# A nanobody against a ribbon-helix-helix protein

The target is a ribbon-helix-helix domain-containing protein from Alphaproteobacteria.

Target sequence: MMCRILTRREHDRFLKVTRSIRIAGHSTSIRLEAAFWETLDDMATVEGVPRARLIEQLHYEAVERHGVATSLASMLRTVCLLYQQEKIRAAPSTAEAGLIRN

Starting nanobody, numbered sequentially along the chain: EVQLLESGGGLVQPGGSLRLSCAASGRTGNPIAMGWFRQAPGKGREFVATIRLLFGRTYYGDSVKGRFTISRDNSKNTAYLQMNSLRAEDTAVYYCAAGGLFSRNVRDERSMAYWGQGTQVTVSS

The two are predicted to dock like this:
């Protein structure tokens, strides 16, 4: 049985997209699957800032926390995952939303 | 896990000012939002103010807007609530609260993962 996220209509979300972003005056290329770019756009909307500004600030926060042994792309994917988990926890708007199991 | 260390409460006359502080510490990552909720005797918990830590965006309850100011010091992982023009109805226990990663609704106490022990604020002649 194929789950919904692996249907033919979802395969474009696995397409890798490269974008150039300036961070602290340096041009940096970031390659992420399209689903992560969509998630970063949603996060930027929540924070009320452009996507490039969000990524710059996330990079700065990662450097300051001493946990920055990982690539920028890996950090952004992890942040996107954590964001989606929080969004799901905050999202049940109807009494029966939790009946759909994952 | 995050521990919230609160300070700054007390007794003050109407029209006076107080500043509350809340310092976050712990082994996990920093919270992404911090703020205060308050509870007067016999009432439910009321949203007071929050600040999103990544870009400093602030949110205020209608009853305190214009009188209270929330701010932060990133280097100390500390939020401050400056309370001016205090009134008797501001008397309550003020609880510092912190949201986990990317709490979307920072006005809602259900979005807050960590809570302080509470600080009494009393506004009385």
């Amino acid at each position: 049985m194929m789950c919904r996220i692996l249907t033919r209509r979802e395969h474009d979300r696995f397409l890798k997209v490269t974008r150039s972003i300036r961070i602290a005056g340096h041009s940096t290329s970031i390659r992420l699957e399209a689903a992560f770019w969509e998630t970063l756009d949603d996060m930027a909307t929540v924070e009320g800032v452009p996507r490039a500004r969000l990524i710059e600030q996330l990079h700065y926060e990662a450097v300051e926390r001493h946990g920055v042994a990982t690539s920028l792309a890996s950090m952004l994917r992890t942040v996107c995952l954590l964001y989606q988990q929080e969004k799901i926890r905050a999202a049940p708007s109807t009494a029966e939303a939790g009946l759909i199991r994952n | 896990e995050v521990q919230l260390l609160e300070s700054g409460g007390g007794l003050v006359q109407p029209g006076g000012s107080l500043r509350l502080s809340c310092a976050a510490s712990g082994r996990t990552g920093n919270p992404i939002a911090m703020g205060w909720f308050r509870q007067a005797p016999g009432k439910g918990r009321e949203f007071v103010a929050t600040i999103r830590l990544l870009f400093g965006r602030t949110y205020y309850g209608d009853s305190v807007k214009g009188r209270f100011t929330i701010s932060r010091d990133n280097s100390k992982n500390t939020a401050y609530l400056q309370m001016n023009s205090l009134r008797a109805e501001d008397t309550a226990v003020y609880y510092c609260a912190a949201g986990g990663l990317f709490s979307r609704n920072v006005r809602d106490e259900r979005s807050m993962a960590y809570w302080g022990q509470g600080t009494q604020v009393t506004v009385s002649s």

Every structure and every effect on binding described here comes from computation, not from experiment.

## Trial 1: R52Y+L101G+F102I

R52Y+L101G+F102I is evaluated for its effect on binding, and the prediction is strongly unfavorable. In the starting design, R52 in CDR2 forms a salt bridge with target E47, while L101 and F102 in CDR3 graze target E86, and F102 also grazes target Y83. The variant has no reliable pose. Tyrosine cannot supply the positive charge that pairs with a glutamate, a plausible cost, although the CDR3 mutations may contribute. The starting sequence remains the working design.

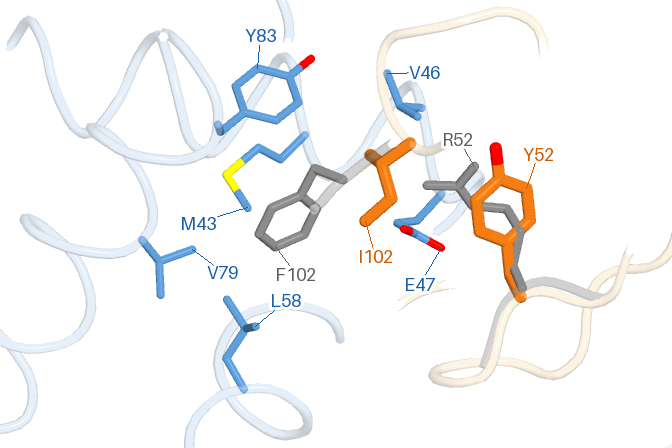
F102I and R52Y, laid onto the earlier pose near target E47 and Y83, with old side chains gray, new ones orange and target residues blue. The close-ups each come from a single predicted structure, whose polar contacts are dashed; a bond that most other predictions lack is treated as absent in the text.

## Trial 2: L101T+F102S

Compared with the working design, L101T+F102S produces looser predicted binding. Two hydrophobic CDR3 side chains at the edge of target Y83 and E86 become small and polar, and the complex can no longer be modelled with confidence. The original contacts are light, so they explain little of the loss. Neither mutation is kept.

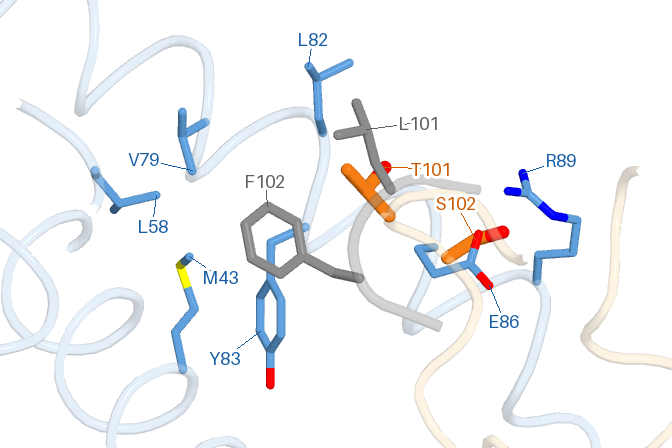
F102S and L101T, laid onto the earlier pose near target L82, Y83 and E86.

## Trial 3: R52Q+L54Q

On this prediction, R52Q+L54Q would make binding much weaker. Binder R52 pairs with target E47, and binder L54 lies against target E47, Q57 and L58. Glutamine can form hydrogen bonds, but it offers neither the charge of arginine nor the nonpolar surface of leucine. Either deficit could explain why no dependable pose emerges, and the pair is discarded.

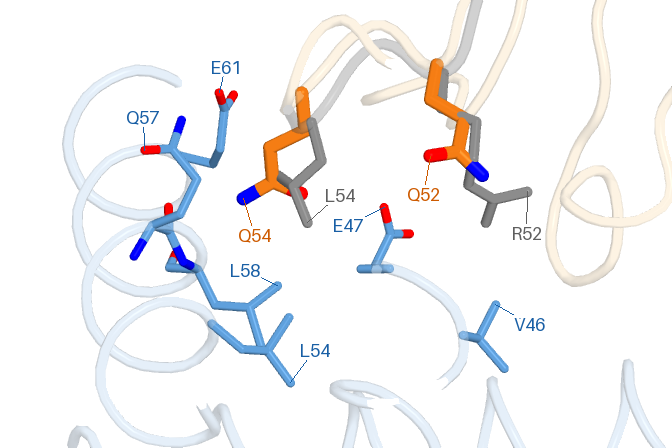
L54Q and R52Q, superimposed on the earlier pose beside target E47, Q57 and L58.

## Trial 4: L54V+L101A

For L54V+L101A, the computed verdict is strongly unfavorable. Both binder leucines shrink, and the variant's placement becomes uncertain. Valine keeps position 54 hydrophobic but is shorter and branches nearer the backbone, so it may fail to reach target Q57 and L58. The effect of trimming L101, which only brushes target E86, cannot be separated from this. Both leucines stay.

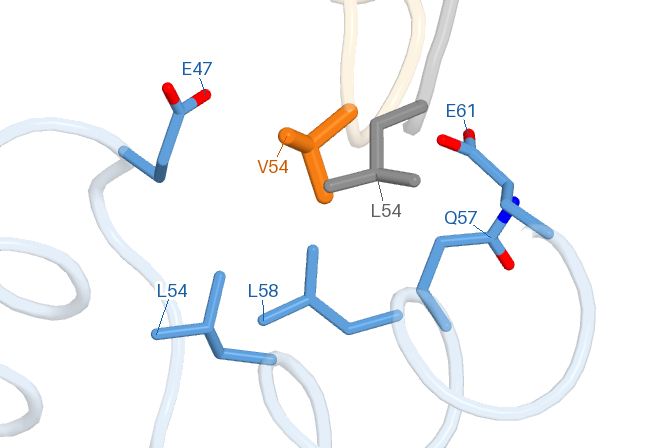
L54V with target E47, Q57 and L58.

## Trial 5: L54F+F102Y+R104K

Set against the working design, L54F+F102Y+R104K gives far looser modelled binding. Binder R104, in CDR3, forms a salt bridge with target D42 and rests on target V46. Lysine keeps its charge, tyrosine adds only a hydroxyl at 102, and phenylalanine keeps 54 nonpolar, yet no credible pose results, and the set is dropped. With glutamine, valine and phenylalanine all appearing in poorer variants, position 54 may need the shape of leucine as well as its hydrophobicity.

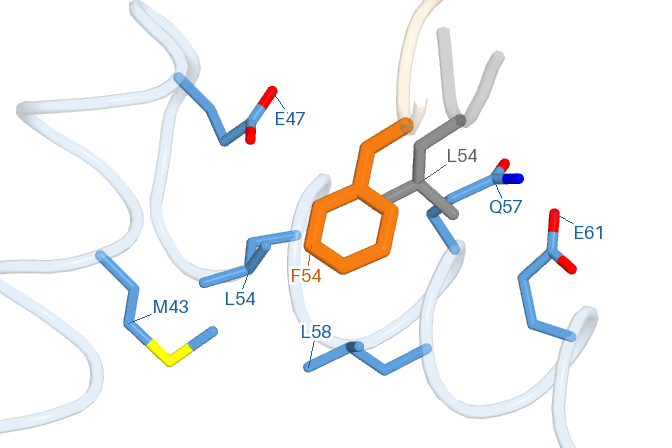
L54F among target E47, Q57, L58 and E61.

## Trial 6: A33V+F102G+S111V

A33V+F102G+S111V is predicted to make binding stronger. Position 33, in CDR1, has no steady contact with the target before or after. Without its ring, position 102 still touches target Y83 and E86 lightly and now also brushes K87 and A90. Binder S111 had no lasting contact, whereas V111 forms a backbone hydrogen bond to target R89.

Glycine permits backbone angles that other residues resist, so it may let CDR3 settle along this helix, though no mutation is tested alone. All three enter the working design.

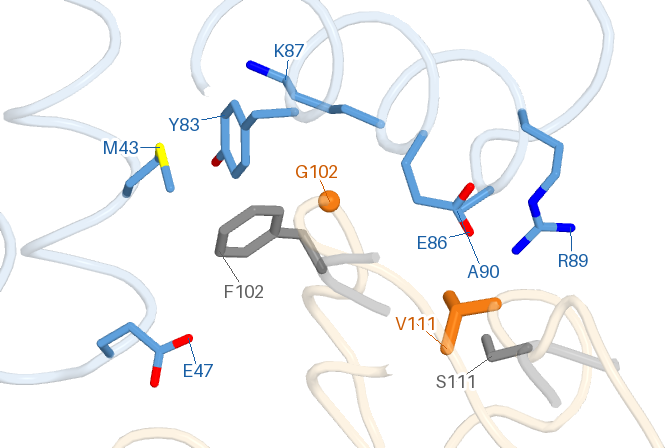
F102G and S111V with target Y83, E86, K87, R89 and A90.

## Trial 7: L53R+G100T+R104T

The predicted effect of L53R+G100T+R104T on binding is strongly unfavorable, and the mutations are set aside. In the working design, binder L53 has no regular partner and G100 skims target E86. Binder R104 pairs with target D42, packs against V46 and hydrogen-bonds to Y83, but also lies near the like charge of K87. The variant cannot be placed reliably. Threonine at 104 gives up the salt bridge, while threonine at 100 may stiffen or crowd the loop; this trial cannot tell these costs apart.

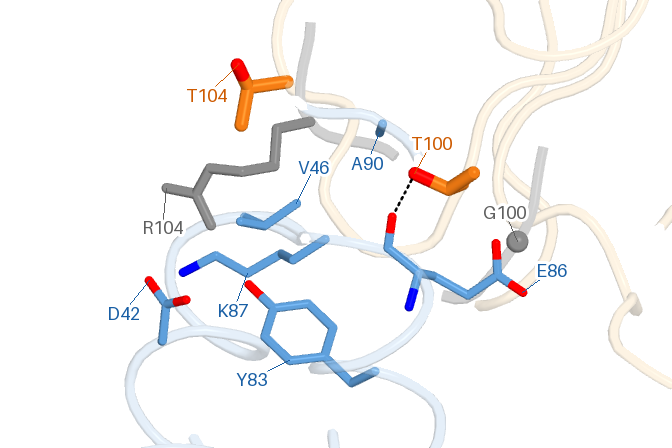
R104T and G100T with target D42, V46, Y83, E86 and K87.

## Trial 8: L53R+L101I

Relative to the working design, L53R+L101I produces looser computed binding. The new R53 of the binder forms a salt bridge with target E61. Binder L101 had packed against target L82 and Y83, and I101 extends this to M43 and E86. Meanwhile, binder L54 loses its packing against target E61.

The arginine may draw that glutamate away from the leucine, although the contacts do not fully explain the result. Additional contacts need not make a better interface, and neither mutation is retained.

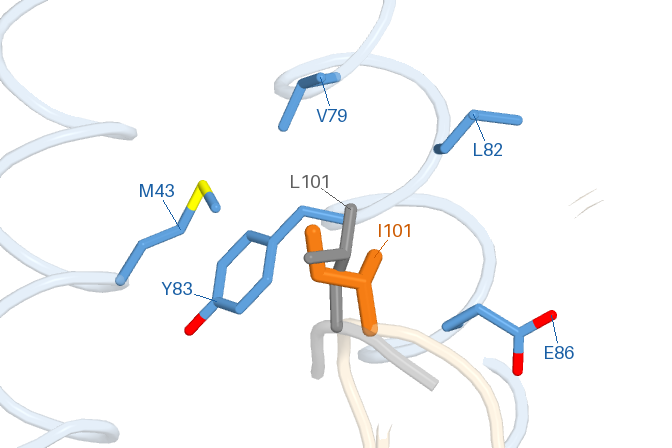
L101I with target M43, L82, Y83 and E86.

## Trial 9: I32Y+R110E

According to the prediction, I32Y+R110E would strengthen binding. Binder I32 had grazed target E47, and binder R110 had grazed target R89 and A90; neither replacement makes a steady contact. The gains lie elsewhere: binder R57 hydrogen-bonds to the backbone of target V46, the backbone of binder G100 bonds to target E86, and binder L101 exchanges target L82 for M43.

The benefit therefore appears indirect, perhaps from shifted loops or from removing a positive charge near target R89. Both mutations are carried forward.

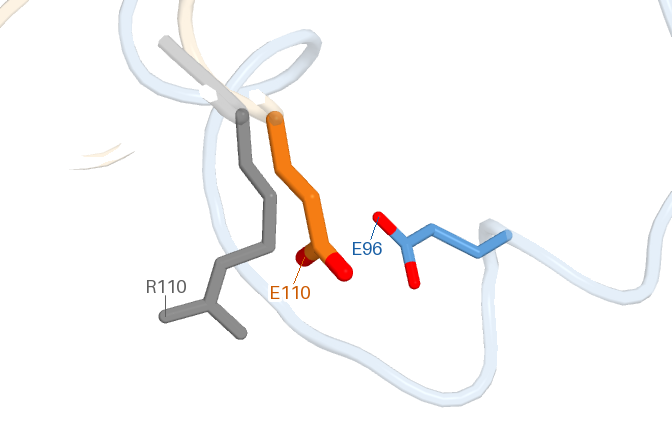
R110E with target E96.

## Trial 10: Y32E+L54I+G102L

When Y32E+L54I+G102L is assessed, the computed call is strongly unfavorable. Binder Y32 has no steady contact to lose, but binder L54 packs against target E47 and E61, and G102 sits lightly beside target Y83, E86 and K87. No trustworthy pose survives. Isoleucine alters the branching at 54, leucine restores bulk at 102, and glutamate may be repelled by the acidic target surface. Any of these could be responsible, and none is adopted.

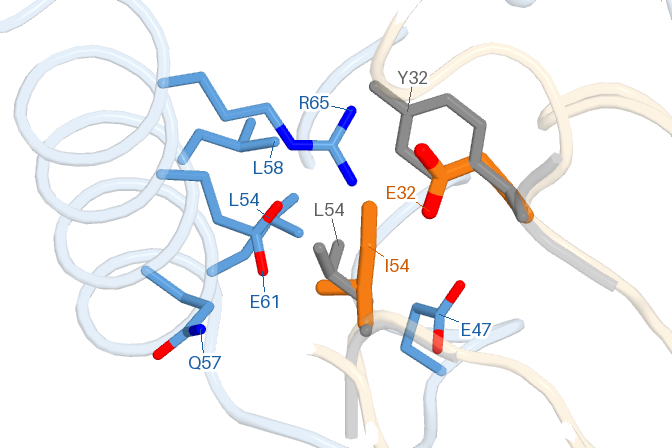
L54I and Y32E, laid onto the earlier pose near target E47, L58, E61 and R65.

## Trial 11: R52L+F55M+G102V

R52L+F55M+G102V yields much looser predicted binding than the working design, which stays unchanged. Binder R52 packs against target V46 and E47 as well as forming its salt bridge, and binder F55 lies among target E47, V49, R53, L54 and Q57. The variant's binding mode is unresolved. Leucine removes the charge, flexible methionine may fill the site less well than a flat ring, and valine restricts the backbone at 102, where glycine had lightly touched the target.

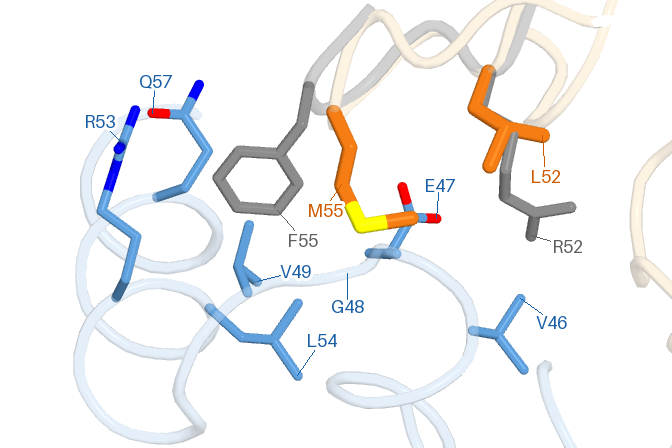
F55M and R52L, superimposed on the earlier pose with target V46, E47, V49, R53 and Q57.

## Trial 12: Y32W+F55L

In the model, Y32W+F55L would make binding far weaker, and it leaves no convincing pose. Binder Y32 lacks a steady contact, so suspicion falls on F55 and its broad packing from target E47 to Q57. Leucine, like methionine, is hydrophobic but lacks an aromatic face, which suggests that the ring matters. The larger tryptophan could also disturb CDR1. Both mutations are rejected.

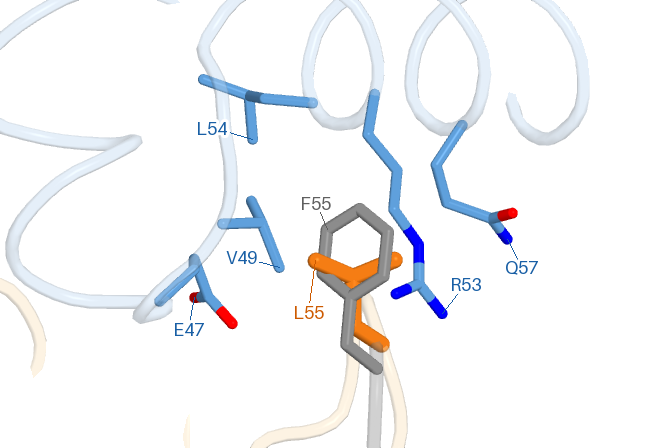
F55L with target E47, V49, R53, L54 and Q57.

## Trial 13: R104T+E109P

Evaluated for its effect on binding, R104T+E109P receives a favorable prediction. Binder position 104 gives up its salt bridge with target D42 and its hydrogen bond to Y83, but also sheds the positive charge beside K87. Threonine packs against target V46, Y83 and K87. Position 109 has no steady contact as either residue, though proline may constrain CDR3. The backbones of binder L101 and G102 now hydrogen-bond to target E86 in place of G100, and L101 stops packing against target M43 and Y83.

The D42 salt bridge is thus dispensable here. The loss in trial 7 probably reflects the accompanying mutations or the different background. Both mutations join the working design.

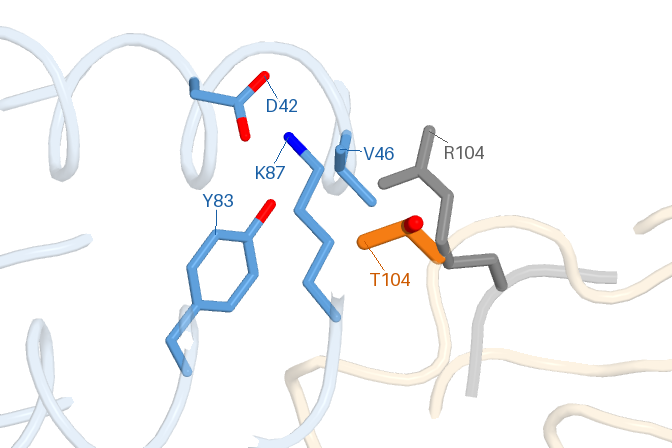
R104T with target D42, V46, Y83 and K87.

## Trial 14: Y59H+T104V

Compared with the working design, Y59H+T104V produces about equivalent predicted binding. Binder Y59, in CDR2, only brushes target V46, and histidine loses that contact. V104 packs against target V46, Y83 and K87 just as threonine does. The two side chains are nearly the same shape, so fit probably matters more here than the hydroxyl. The working design keeps Y59 and T104.

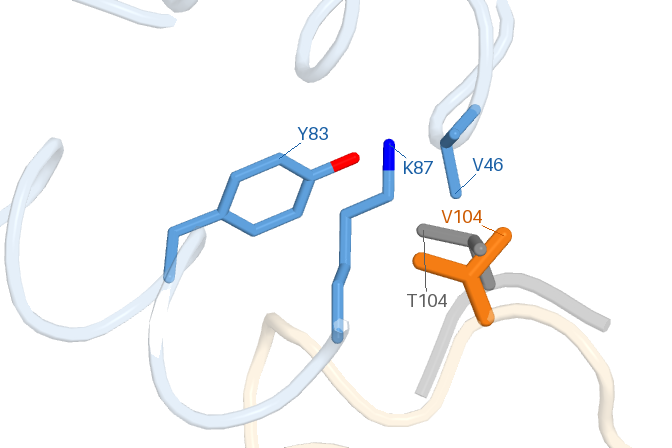
T104V with target V46, Y83 and K87.

## Trial 15: G29D+D108S

On this prediction, G29D+D108S would leave binding essentially unchanged. Neither binder position, 29 in CDR1 or 108 in CDR3, holds a steady contact before or after, which may be why adding a charge at one and removing it at the other is tolerated. The pair is not carried forward.

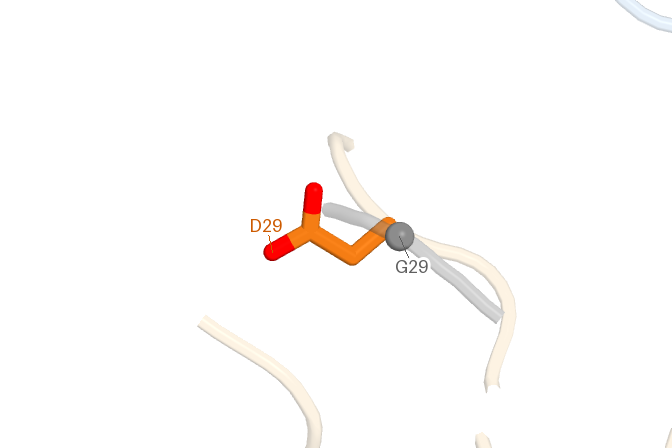
G29D, with no target residue close enough to be drawn.

## Trial 16: Y32E+R57S+G102S

For Y32E+R57S+G102S, the predicted effect on binding is strongly unfavorable. In the working design, Y32 grazes target E61, R57 hydrogen-bonds to the backbone of target T45 and V46, and the backbone of G102 bonds to target E86. The variant has no reliable pose. Glutamate may repel target E61, serine is probably too short to replace R57, and even a small side chain at 102 may disturb the loop. The working design stands.

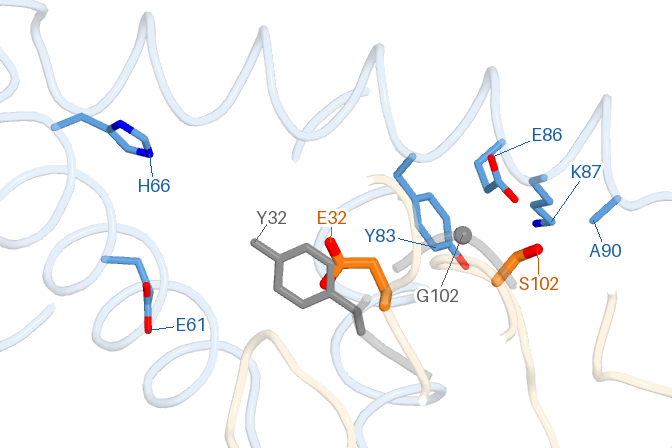
G102S and Y32E with target E61, Y83, E86 and K87.

## What the target asks of a binder

The best design comes from trial 13 and carries I32Y+A33V+F102G+R104T+E109P+R110E+S111V. It is predicted to bind far better than the start, with moderate confidence in the modelled interface.

Final sequence: EVQLLESGGGLVQPGGSLRLSCAASGRTGNPYVMGWFRQAPGKGREFVATIRLLFGRTYYGDSVKGRFTISRDNSKNTAYLQMNSLRAEDTAVYYCAAGGLGSTNVRDPEVMAYWGQGTQVTVSS

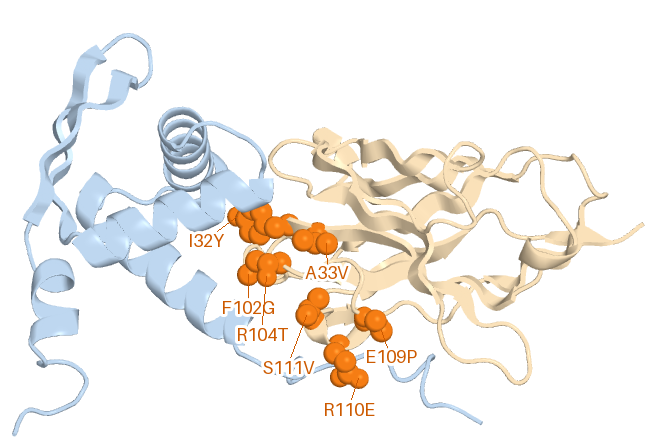
The whole final complex, with the target pale blue, the binder pale orange and side chains that differ from the start as orange spheres.

In CDR2, the predictions favor long, positive side chains at two positions: R52 to pair with target E47, and R57 to reach the backbone of target T45 and V46. Between them, they favor leucine at 54 against target Q57 and E61, and an aromatic ring at 55 among target E47, V49, R53, L54 and Q57. Binder N30, in CDR1, adds untested packing against target R65.

In CDR3, they favor leucine at 101 and glycine at 102, whose backbones bond to target E86, and a compact, branched threonine or valine at 104 against target V46, Y83 and K87.

The predictions argue against removing the charge at 52 or 57, reshaping 54 or 55, replacing L101, restoring a side chain at 102, or introducing glutamate at 32 or arginine at 53. Because every trial combines mutations, these preferences are inferred from patterns, and none is established for a single residue alone.